# Reading an Antibody Interface: A Study Guide to One Helical Site

One phenylalanine gives this site its character: a large aromatic ring on a helix, with methionines and a leucine close by and a few charged residues at the rim. It belongs to a polyhydroxyalkanoic acid system protein from Spongiibacteraceae, and the binder is an antibody Fv with a heavy and a light chain. Every structure described here, and every gain, loss or tie, is a computational estimate, not a measurement.

Target sequence: MANIQITHDYTMPADELKAKIDELAAEMAGRYQLQCTWSADNCMKFQRSGASGEIRINDGHLALSLKLGMMLGAFKSTIEKDMKKFLIDTIR

Starting design: VH: QVQLLQSGAELVRPGASVTLSCKASGYNFTGYIFHWVKQTPVRGLDWIGAFLPSFDAAASNQKVKGRAILTADKSSSTAYMELRSLTSEDSAVYYCTRTDLFTYFAVWGTGTTVTVSS VL: DVLMTQTPLSLPVSLGGQASISCRSSQSLLDDDGDTIVEWYLQKPGQSPKLLIYKVRNRASGVPDRFSGSGSGTDFTLKISRVETEDLGVYYCFQSENYPYTFGGGTKLEIK

Residues are numbered sequentially along each chain, not by an antibody scheme. The phenylalanine is target Phe75. In the starting model, heavy Ile33, Ala50, Leu52, Ala57 and Ala59 all lie against it. Heavy Phe55 covers target Arg31, Tyr32 and Ile79, light Asp33 forms a salt bridge with target Lys67, and the side chain of light Tyr101 hydrogen-bonds to the backbone of target Met70 and Met71. In each round, swaps are made on the best design so far, the incumbent. Try to answer each question before reading on.

## Phe75 and Met70

Round 1. Does heavy A59F + F105R enhance binding of the incumbent to the target? Residue 59 is in CDR-H2 and 105 in CDR-H3.

Result: No, it is predicted to reduce binding, so the incumbent stays. Ala59 sits against target Phe75, and Phe105 against target Met71. With both swaps the model no longer places the complex reliably, so no new contacts can be read. Plausibly, a charged arginine suits greasy Met71 poorly, but the rise in bulk at 59 is not tested separately.

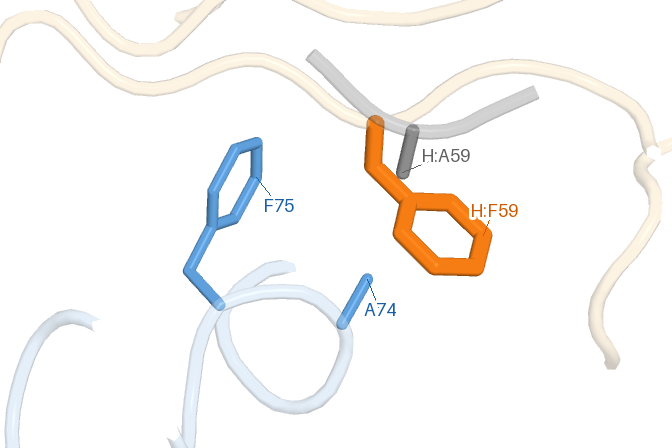
Close-up of heavy A59F, with the old side chain gray, the new one orange, and target Ala74 and Phe75 blue. Dashes in these pictures mark polar contacts in a single prediction; the discussion ignores those that don't recur across predictions.

Round 2. In a short answer, what is the expected effect of heavy S54N (CDR-H2) + light I37K (CDR-L1) on binding?

Result: Expected to diminish binding; the incumbent is kept. Ser54 only grazes target Arg31, and light Ile37 lightly meets target Met70. The changed complex has no trustworthy placement. A likely reason is that lysine brings charge to a spot where an oily side chain met methionine.

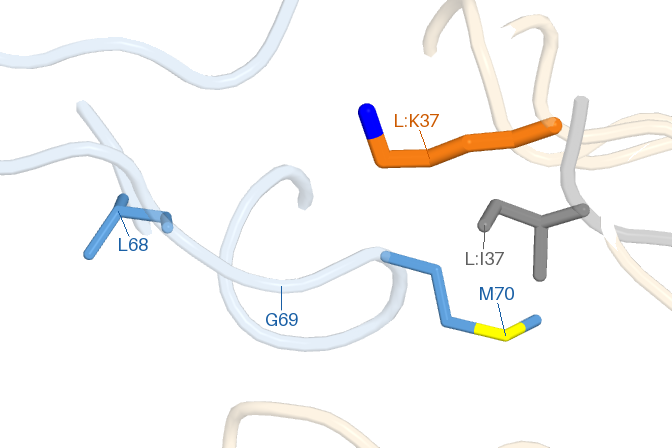
Close-up of light I37K with target Leu68, Gly69 and Met70.

## The CDR loops around Met71 and Leu72

Round 3. Does heavy I33V + L52F + L101P + light S96D leave binding intact? The positions span CDR-H1, CDR-H2, CDR-H3 and CDR-L3.

Result: Yes, essentially untouched in the prediction, so nothing is carried forward. Val33 keeps target Phe75 but gives up Met71 and Leu72, while Phe52 adds Leu72 to Phe75. Pro101 moves from target Tyr32 to Ser49, and light Asp96 from Met71 to Met70. The losses and gains may simply offset one another.

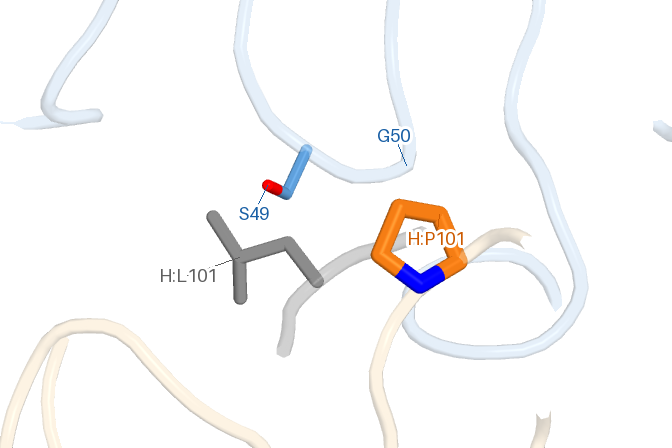
Close-up of heavy L101P, with the old binder laid onto the new pose, and target Ser49 and Gly50.

Round 4. Does heavy H35W (CDR-H1) + F102S (CDR-H3) enhance binding?

Result: No, binding is predicted to be unaltered, and the incumbent remains. Trp35 keeps target Met71 and reaches Ala74 as well. Ser102 loses the contacts Phe102 had with target Arg48 and Leu72. The larger aromatic at 35 perhaps makes up for what the small serine gives away.

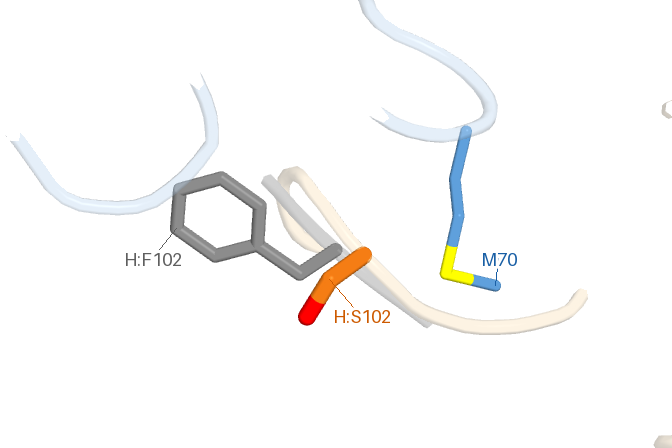
Close-up of heavy F102S, with the old binder laid onto the new pose, and target Met70.

Round 5. What is the expected effect of heavy A50R + S54D, both in CDR-H2, on binding?

Result: Expected to diminish binding; the incumbent holds. Ala50 rests on target Phe75, and Ser54 hardly meets Arg31. The model cannot settle the altered complex. Arginine is both long and charged, probably a poor replacement for a small alanine against an aromatic ring, though Asp54 may share the blame.

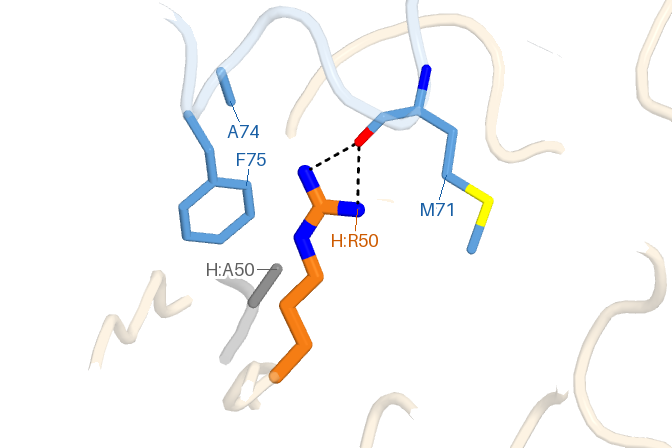
Close-up of heavy A50R with target Met71, Ala74 and Phe75.

Round 6. Does heavy L101I + F102Y, two neighbors in CDR-H3, leave binding intact?

Result: Yes, essentially untouched by prediction, and the incumbent stays. Ile101 leaves target Tyr32 and takes up Arg48 and Leu72, the very residues Phe102 had covered. Tyr102 now only brushes Arg48 and Ser49. One residue seems to inherit the other's contacts, which would fit an even result.

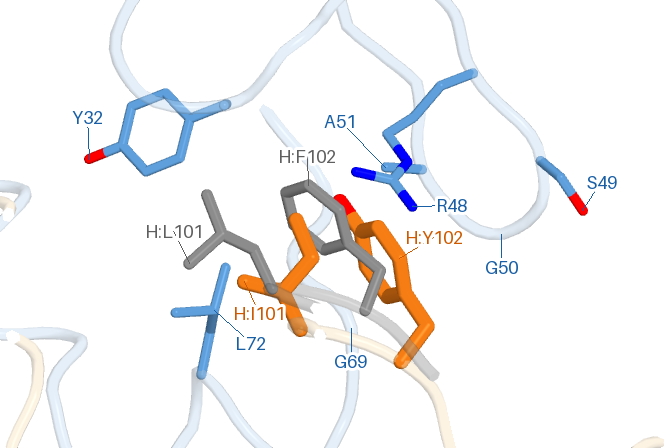
Close-up of heavy F102Y and L101I with target Tyr32, Arg48, Ser49, Gly50, Ala51, Gly69 and Leu72.

## CDR-H2 beside Tyr32 and Ile79

Round 7. Does heavy F55L (CDR-H2) + T99S (CDR-H3) enhance binding?

Result: Yes, it is predicted to enhance binding, and this design becomes the incumbent. Phe55 touched target Arg31, Tyr32, Thr78, Ile79 and Asp82; Leu55 keeps Arg31, Tyr32 and Ile79 and adds Phe75. Ser99 meets Met71 more lightly than Thr99 did. Heavy Leu101 gains backbone-to-backbone hydrogen bonds with target Met71 and Leu72. The smaller side chains may let the loops settle closer, but the two swaps are not separated.

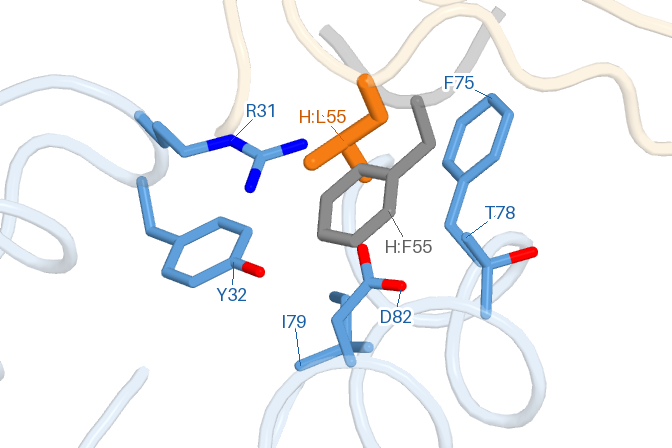
Close-up of heavy F55L with target Arg31, Tyr32, Phe75, Thr78, Ile79 and Asp82.

Round 8. What is the expected effect of heavy S99W + L101M + light I37L + S96I on binding?

Result: Expected to diminish binding, so the incumbent survives. Trp99 makes firmer contact with target Met71, and light Leu37 and Ile96 keep the contacts of their predecessors. Met101, however, loses target Tyr32, Gln33 and Leu72 and both backbone hydrogen bonds, forming a single one from its backbone to Arg48. The bulk of Trp99 may displace the loop, though four swaps came together.

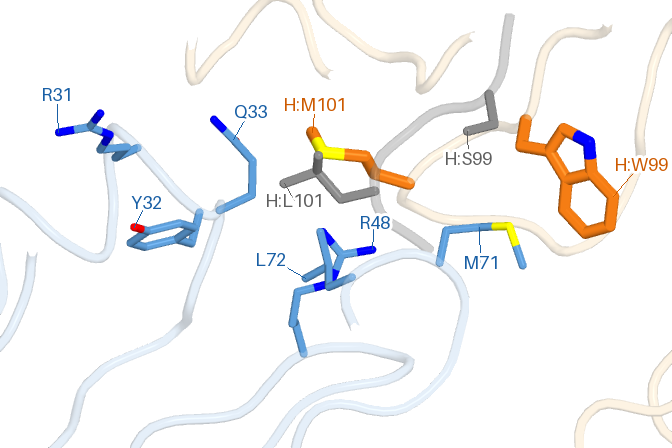
Close-up of heavy L101M and S99W with target Arg31, Tyr32, Gln33, Arg48, Met71 and Leu72.

Round 9. Does heavy A57L (CDR-H2) + light Y101W (CDR-L3) leave binding intact?

Result: Yes, and it is predicted to improve it; the pair becomes the new incumbent. Ala57 met only target Thr78, whereas Leu57 covers Tyr32, Phe75 and Ile79. Light Trp101 gives up its predecessor's hydrogen bonds to the target backbone but spreads over Met70, Met71, Gly73 and Ala74. More nonpolar surface on a nonpolar patch is a reasonable explanation, with the credit shared.

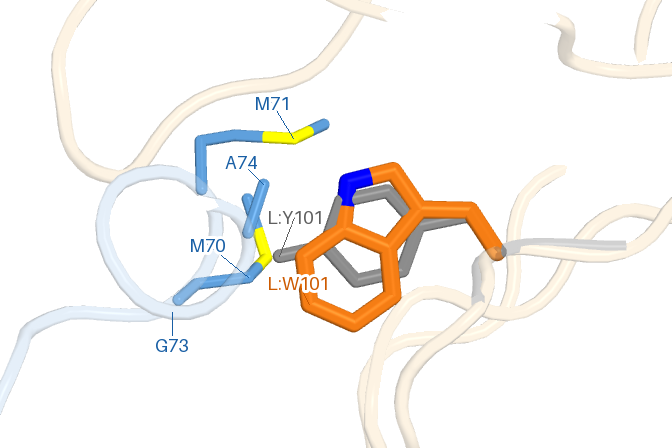
Close-up of light Y101W, with the old binder laid onto the new pose, and target Met70, Met71, Gly73 and Ala74.

Round 10. Does heavy A50Y (CDR-H2) + T103I (CDR-H3) enhance binding?

Result: No, it is predicted to reduce binding sharply, and the incumbent stays. Ala50 lies against target Phe75, and Thr103 just reaches Met71. Neither new side chain can be placed with confidence. Tyrosine is far bigger than alanine, so crowding at 50 is a fair guess.

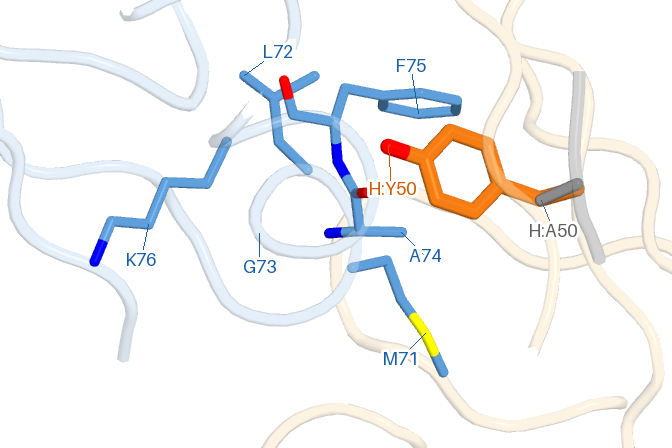
Close-up of heavy A50Y, with the variant laid onto the earlier design's pose, and target Met71, Leu72, Gly73, Ala74, Phe75 and Lys76.

## Both chains around Met70 and Met71

Round 11. What is the expected effect of heavy F51Y + L55M + L101V + light S96F on binding?

Result: Expected to diminish binding by a wide margin; the incumbent is unchanged. Met55 holds target Tyr32 and adds Arg48 and Leu72, but loses Gln33 and the backbone hydrogen bond to Arg31. Val101 loses its contacts altogether, including the backbone hydrogen bond with Met71. Light Phe96 slips from Met71 to a faint touch on Met70. Losing the loop's anchoring probably matters, but no single swap can be blamed.

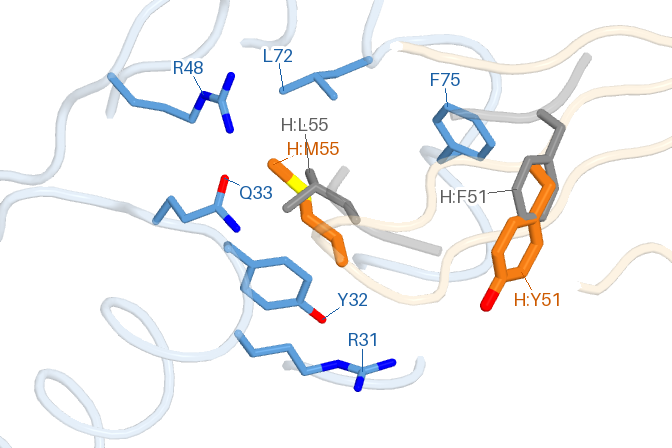
Close-up of heavy L55M and F51Y with target Arg31, Tyr32, Gln33, Arg48, Leu72 and Phe75.

Round 12. Does heavy S54V + light D32S + E97Y + W101Y leave binding intact?

Result: No, it is predicted to impair binding, and the incumbent is retained. Light Tyr101 regains side-chain hydrogen bonds to the backbone of target Met70 and Ala74, but its packing shrinks to Ala74 alone. Light Tyr97 trades a backbone hydrogen bond with target Met1 for side-chain contact. Ser32 drops a slight touch on Asn3, and Val54 changes little. The reduced aromatic surface at 101 may contribute.

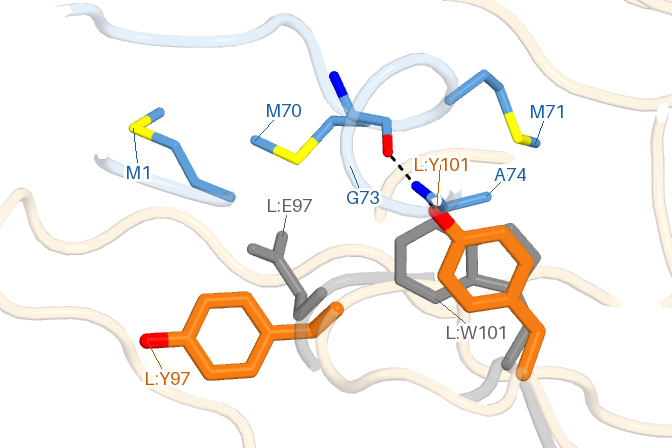
Close-up of light W101Y and E97Y with target Met1, Met70, Met71, Gly73 and Ala74.

Round 13. Does heavy F102E + T103E (CDR-H3) + light S96P + Y99V (CDR-L3) enhance binding?

Result: Yes, it is predicted to enhance binding, and all four swaps pass into the new incumbent. Phe102 lay on target Gly50 and Gly69; Glu102 merely skims them, along with Met70 and Met71. Glu103 touches Met71 as lightly as Thr103 did. Pro96 shifts from Met71 to Met70, and Val99 keeps Ala74. Heavy Leu101 regains its backbone hydrogen bond with Leu72. The contacts do not clearly explain the gain.

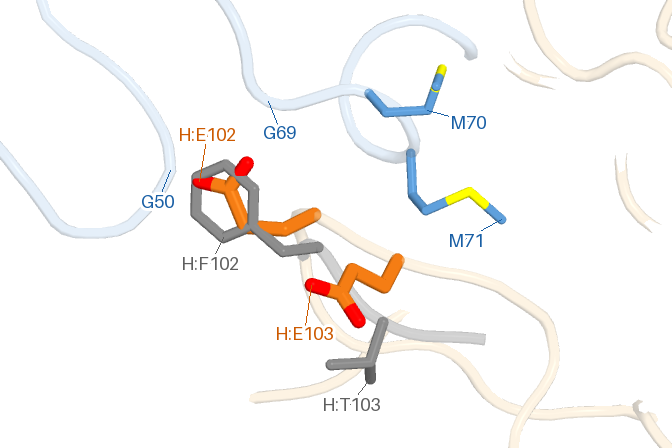
Close-up of heavy F102E and T103E with target Gly50, Gly69, Met70 and Met71.

## CDR-H2 and CDR-H3 at the helix

Round 14. What is the expected effect of heavy L57F (CDR-H2) + E103W (CDR-H3) on binding?

Result: Expected to diminish binding; the incumbent stands. Phe57 keeps target Tyr32, Phe75 and Ile79 and even adds Thr78, while Trp103 has only light contact with Met70 and Met71. Yet Ser54 and Leu55 lose their backbone hydrogen bonds to target Gln33 and Arg31. The added bulk may push CDR-H2 out of place.

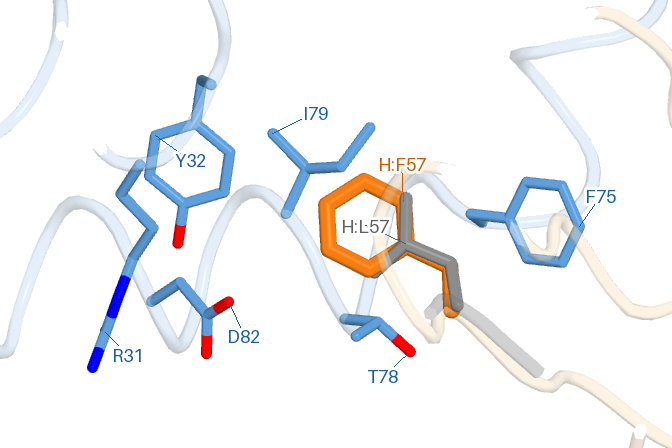
Close-up of heavy L57F with target Arg31, Tyr32, Phe75, Thr78, Ile79 and Asp82.

Round 15. Does heavy A50M (CDR-H2) + light V99Y (CDR-L3) leave binding intact?

Result: No, it is predicted to impair binding severely, so the incumbent stays. Met50 touches target Ala74 as well as Phe75, but light Tyr99 loses Ala74. Heavy Trp47 also leaves Ala74, Ser99 leaves Met71, and Leu101 loses its backbone hydrogen bond with Met71. Two larger side chains seem to cost more in neighboring contacts than they add.

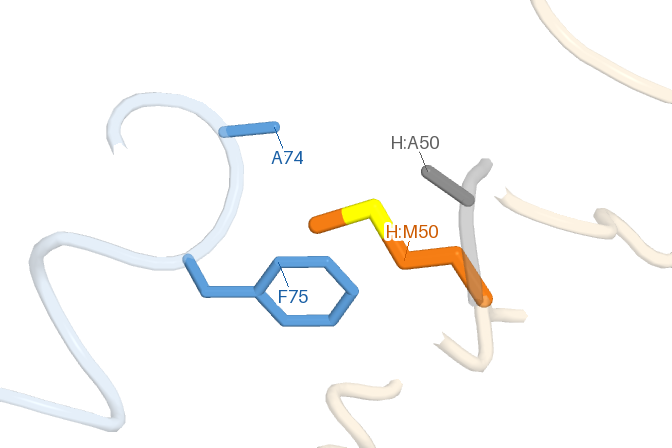
Close-up of heavy A50M with target Ala74 and Phe75.

Round 16. Does heavy E102I + Y104I, both in CDR-H3, enhance binding?

Result: No, it is predicted to reduce binding, and the incumbent holds. Ile102 loses Glu102's light contacts, and Ile104 grazes target Met70 instead of Met71. The backbone hydrogen bonds from Ser54 to Gln33 and between Leu101 and Met71 disappear, while Ala58 gains one to Thr78. Putting oily side chains at these lightly buried positions appears to gain nothing.

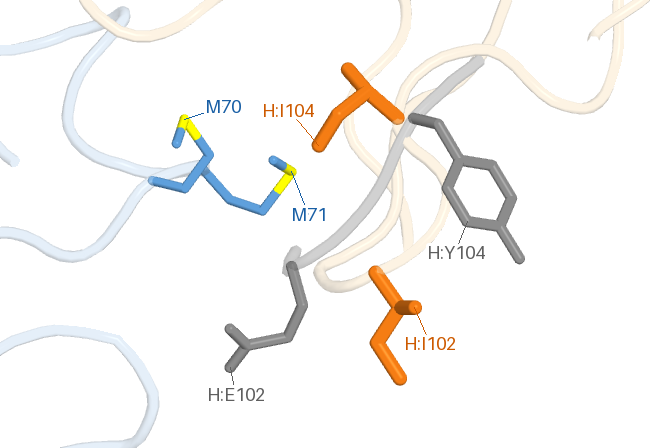
Close-up of heavy E102I and Y104I, with the old binder laid onto the new pose, and target Met70 and Met71.

Round 17. What is the expected effect of heavy L52T + S54P + Y104R + light I37E on binding?

Result: Expected to diminish binding greatly; the incumbent is kept. Thr52 still meets target Phe75, Pro54 keeps its backbone hydrogen bond to Gln33, and light Glu37 still lies near Met70. Arg104 loses its touch on Met71, and Leu101 loses both backbone hydrogen bonds. Polar or charged groups now face nonpolar neighbors, a likely part of the cost.

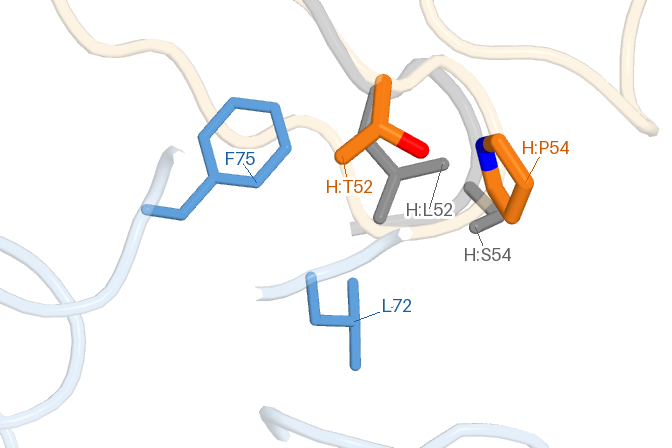
Close-up of heavy L52T and S54P with target Leu72 and Phe75.

Round 18. Does heavy D100F + L101N + light D31E + V99M leave binding intact?

Result: No, it is predicted to impair binding severely, and the incumbent is not replaced. Asn101 loses target Gly50 and both backbone hydrogen bonds, keeping faint contact with Met70 and Met71. Phe100 makes no lasting contact. Light Glu31 stays by Met1 without the hydrogen bond to its backbone, and Met99 still reaches Ala74. Replacing leucine with polar asparagine may unsettle CDR-H3, though the round cannot prove it.

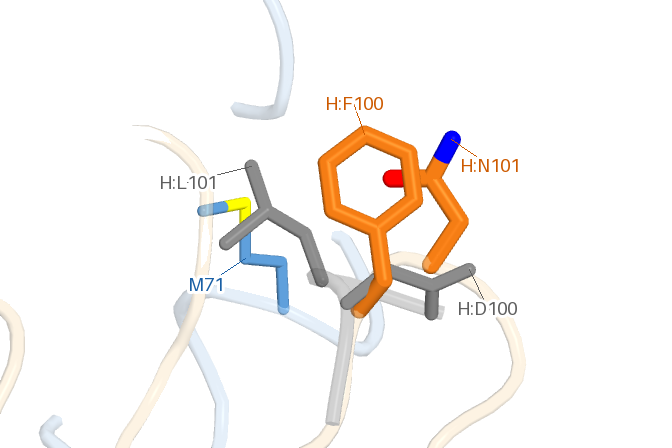
Close-up of heavy L101N and D100F, with the old binder laid onto the new pose, and target Met71.

## The finished interface

The overall best is the design from round 13. It carries heavy F55L + A57L + T99S + F102E + T103E and light S96P + Y99V + Y101W, and is predicted to bind far better than the starting design.

Final design: VH: QVQLLQSGAELVRPGASVTLSCKASGYNFTGYIFHWVKQTPVRGLDWIGAFLPSLDLAASNQKVKGRAILTADKSSSTAYMELRSLTSEDSAVYYCTRSDLEEYFAVWGTGTTVTVSS VL: DVLMTQTPLSLPVSLGGQASISCRSSQSLLDDDGDTIVEWYLQKPGQSPKLLIYKVRNRASGVPDRFSGSGSGTDFTLKISRVETEDLGVYYCFQPENVPWTFGGGTKLEIK

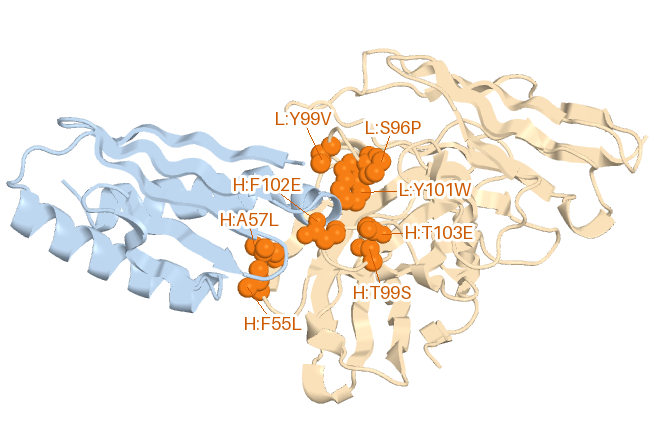
The whole final complex, target pale blue and binder pale orange, with the side chains that differ from the start as orange spheres.

## What this target wants from a binder

The predictions favor a closely fitted, mostly nonpolar surface around target Phe75. Heavy 50 should stay small: arginine, tyrosine and methionine all accompany losses there, although always with a partner swap. Leucine is favored at heavy 55 and 57, where it covers Tyr32 and its neighbors; phenylalanine at 57 keeps those contacts and still comes out worse.

In CDR-H3, leucine at 101 goes with backbone hydrogen bonds to Met71 and Leu72. Proline and isoleucine were tolerated in the starting design, but methionine, valine and asparagine appear in losing rounds later on. A small residue at 99 is favored over tryptophan. Glutamate at 102 and 103 belongs to the best design, for reasons the contacts leave open.

On the light chain, the predictions favor tryptophan at 101 over Met71 and Ala74, valine at 99 against Ala74, and proline at 96 near Met70. Isoleucine at 37 is best left alone, since lysine, leucine and glutamate all sit in losing combinations. Asp31 and Asp33 are worth keeping, for the Met1 backbone and for Lys67.

What to avoid, then, is bulk where CDR-H2 meets Phe75, charge facing the methionines, and any change that costs CDR-H3 its backbone hydrogen bonds. Since most swaps were tried in groups, each of these lessons is a well-supported guess, to be tested one residue at a time.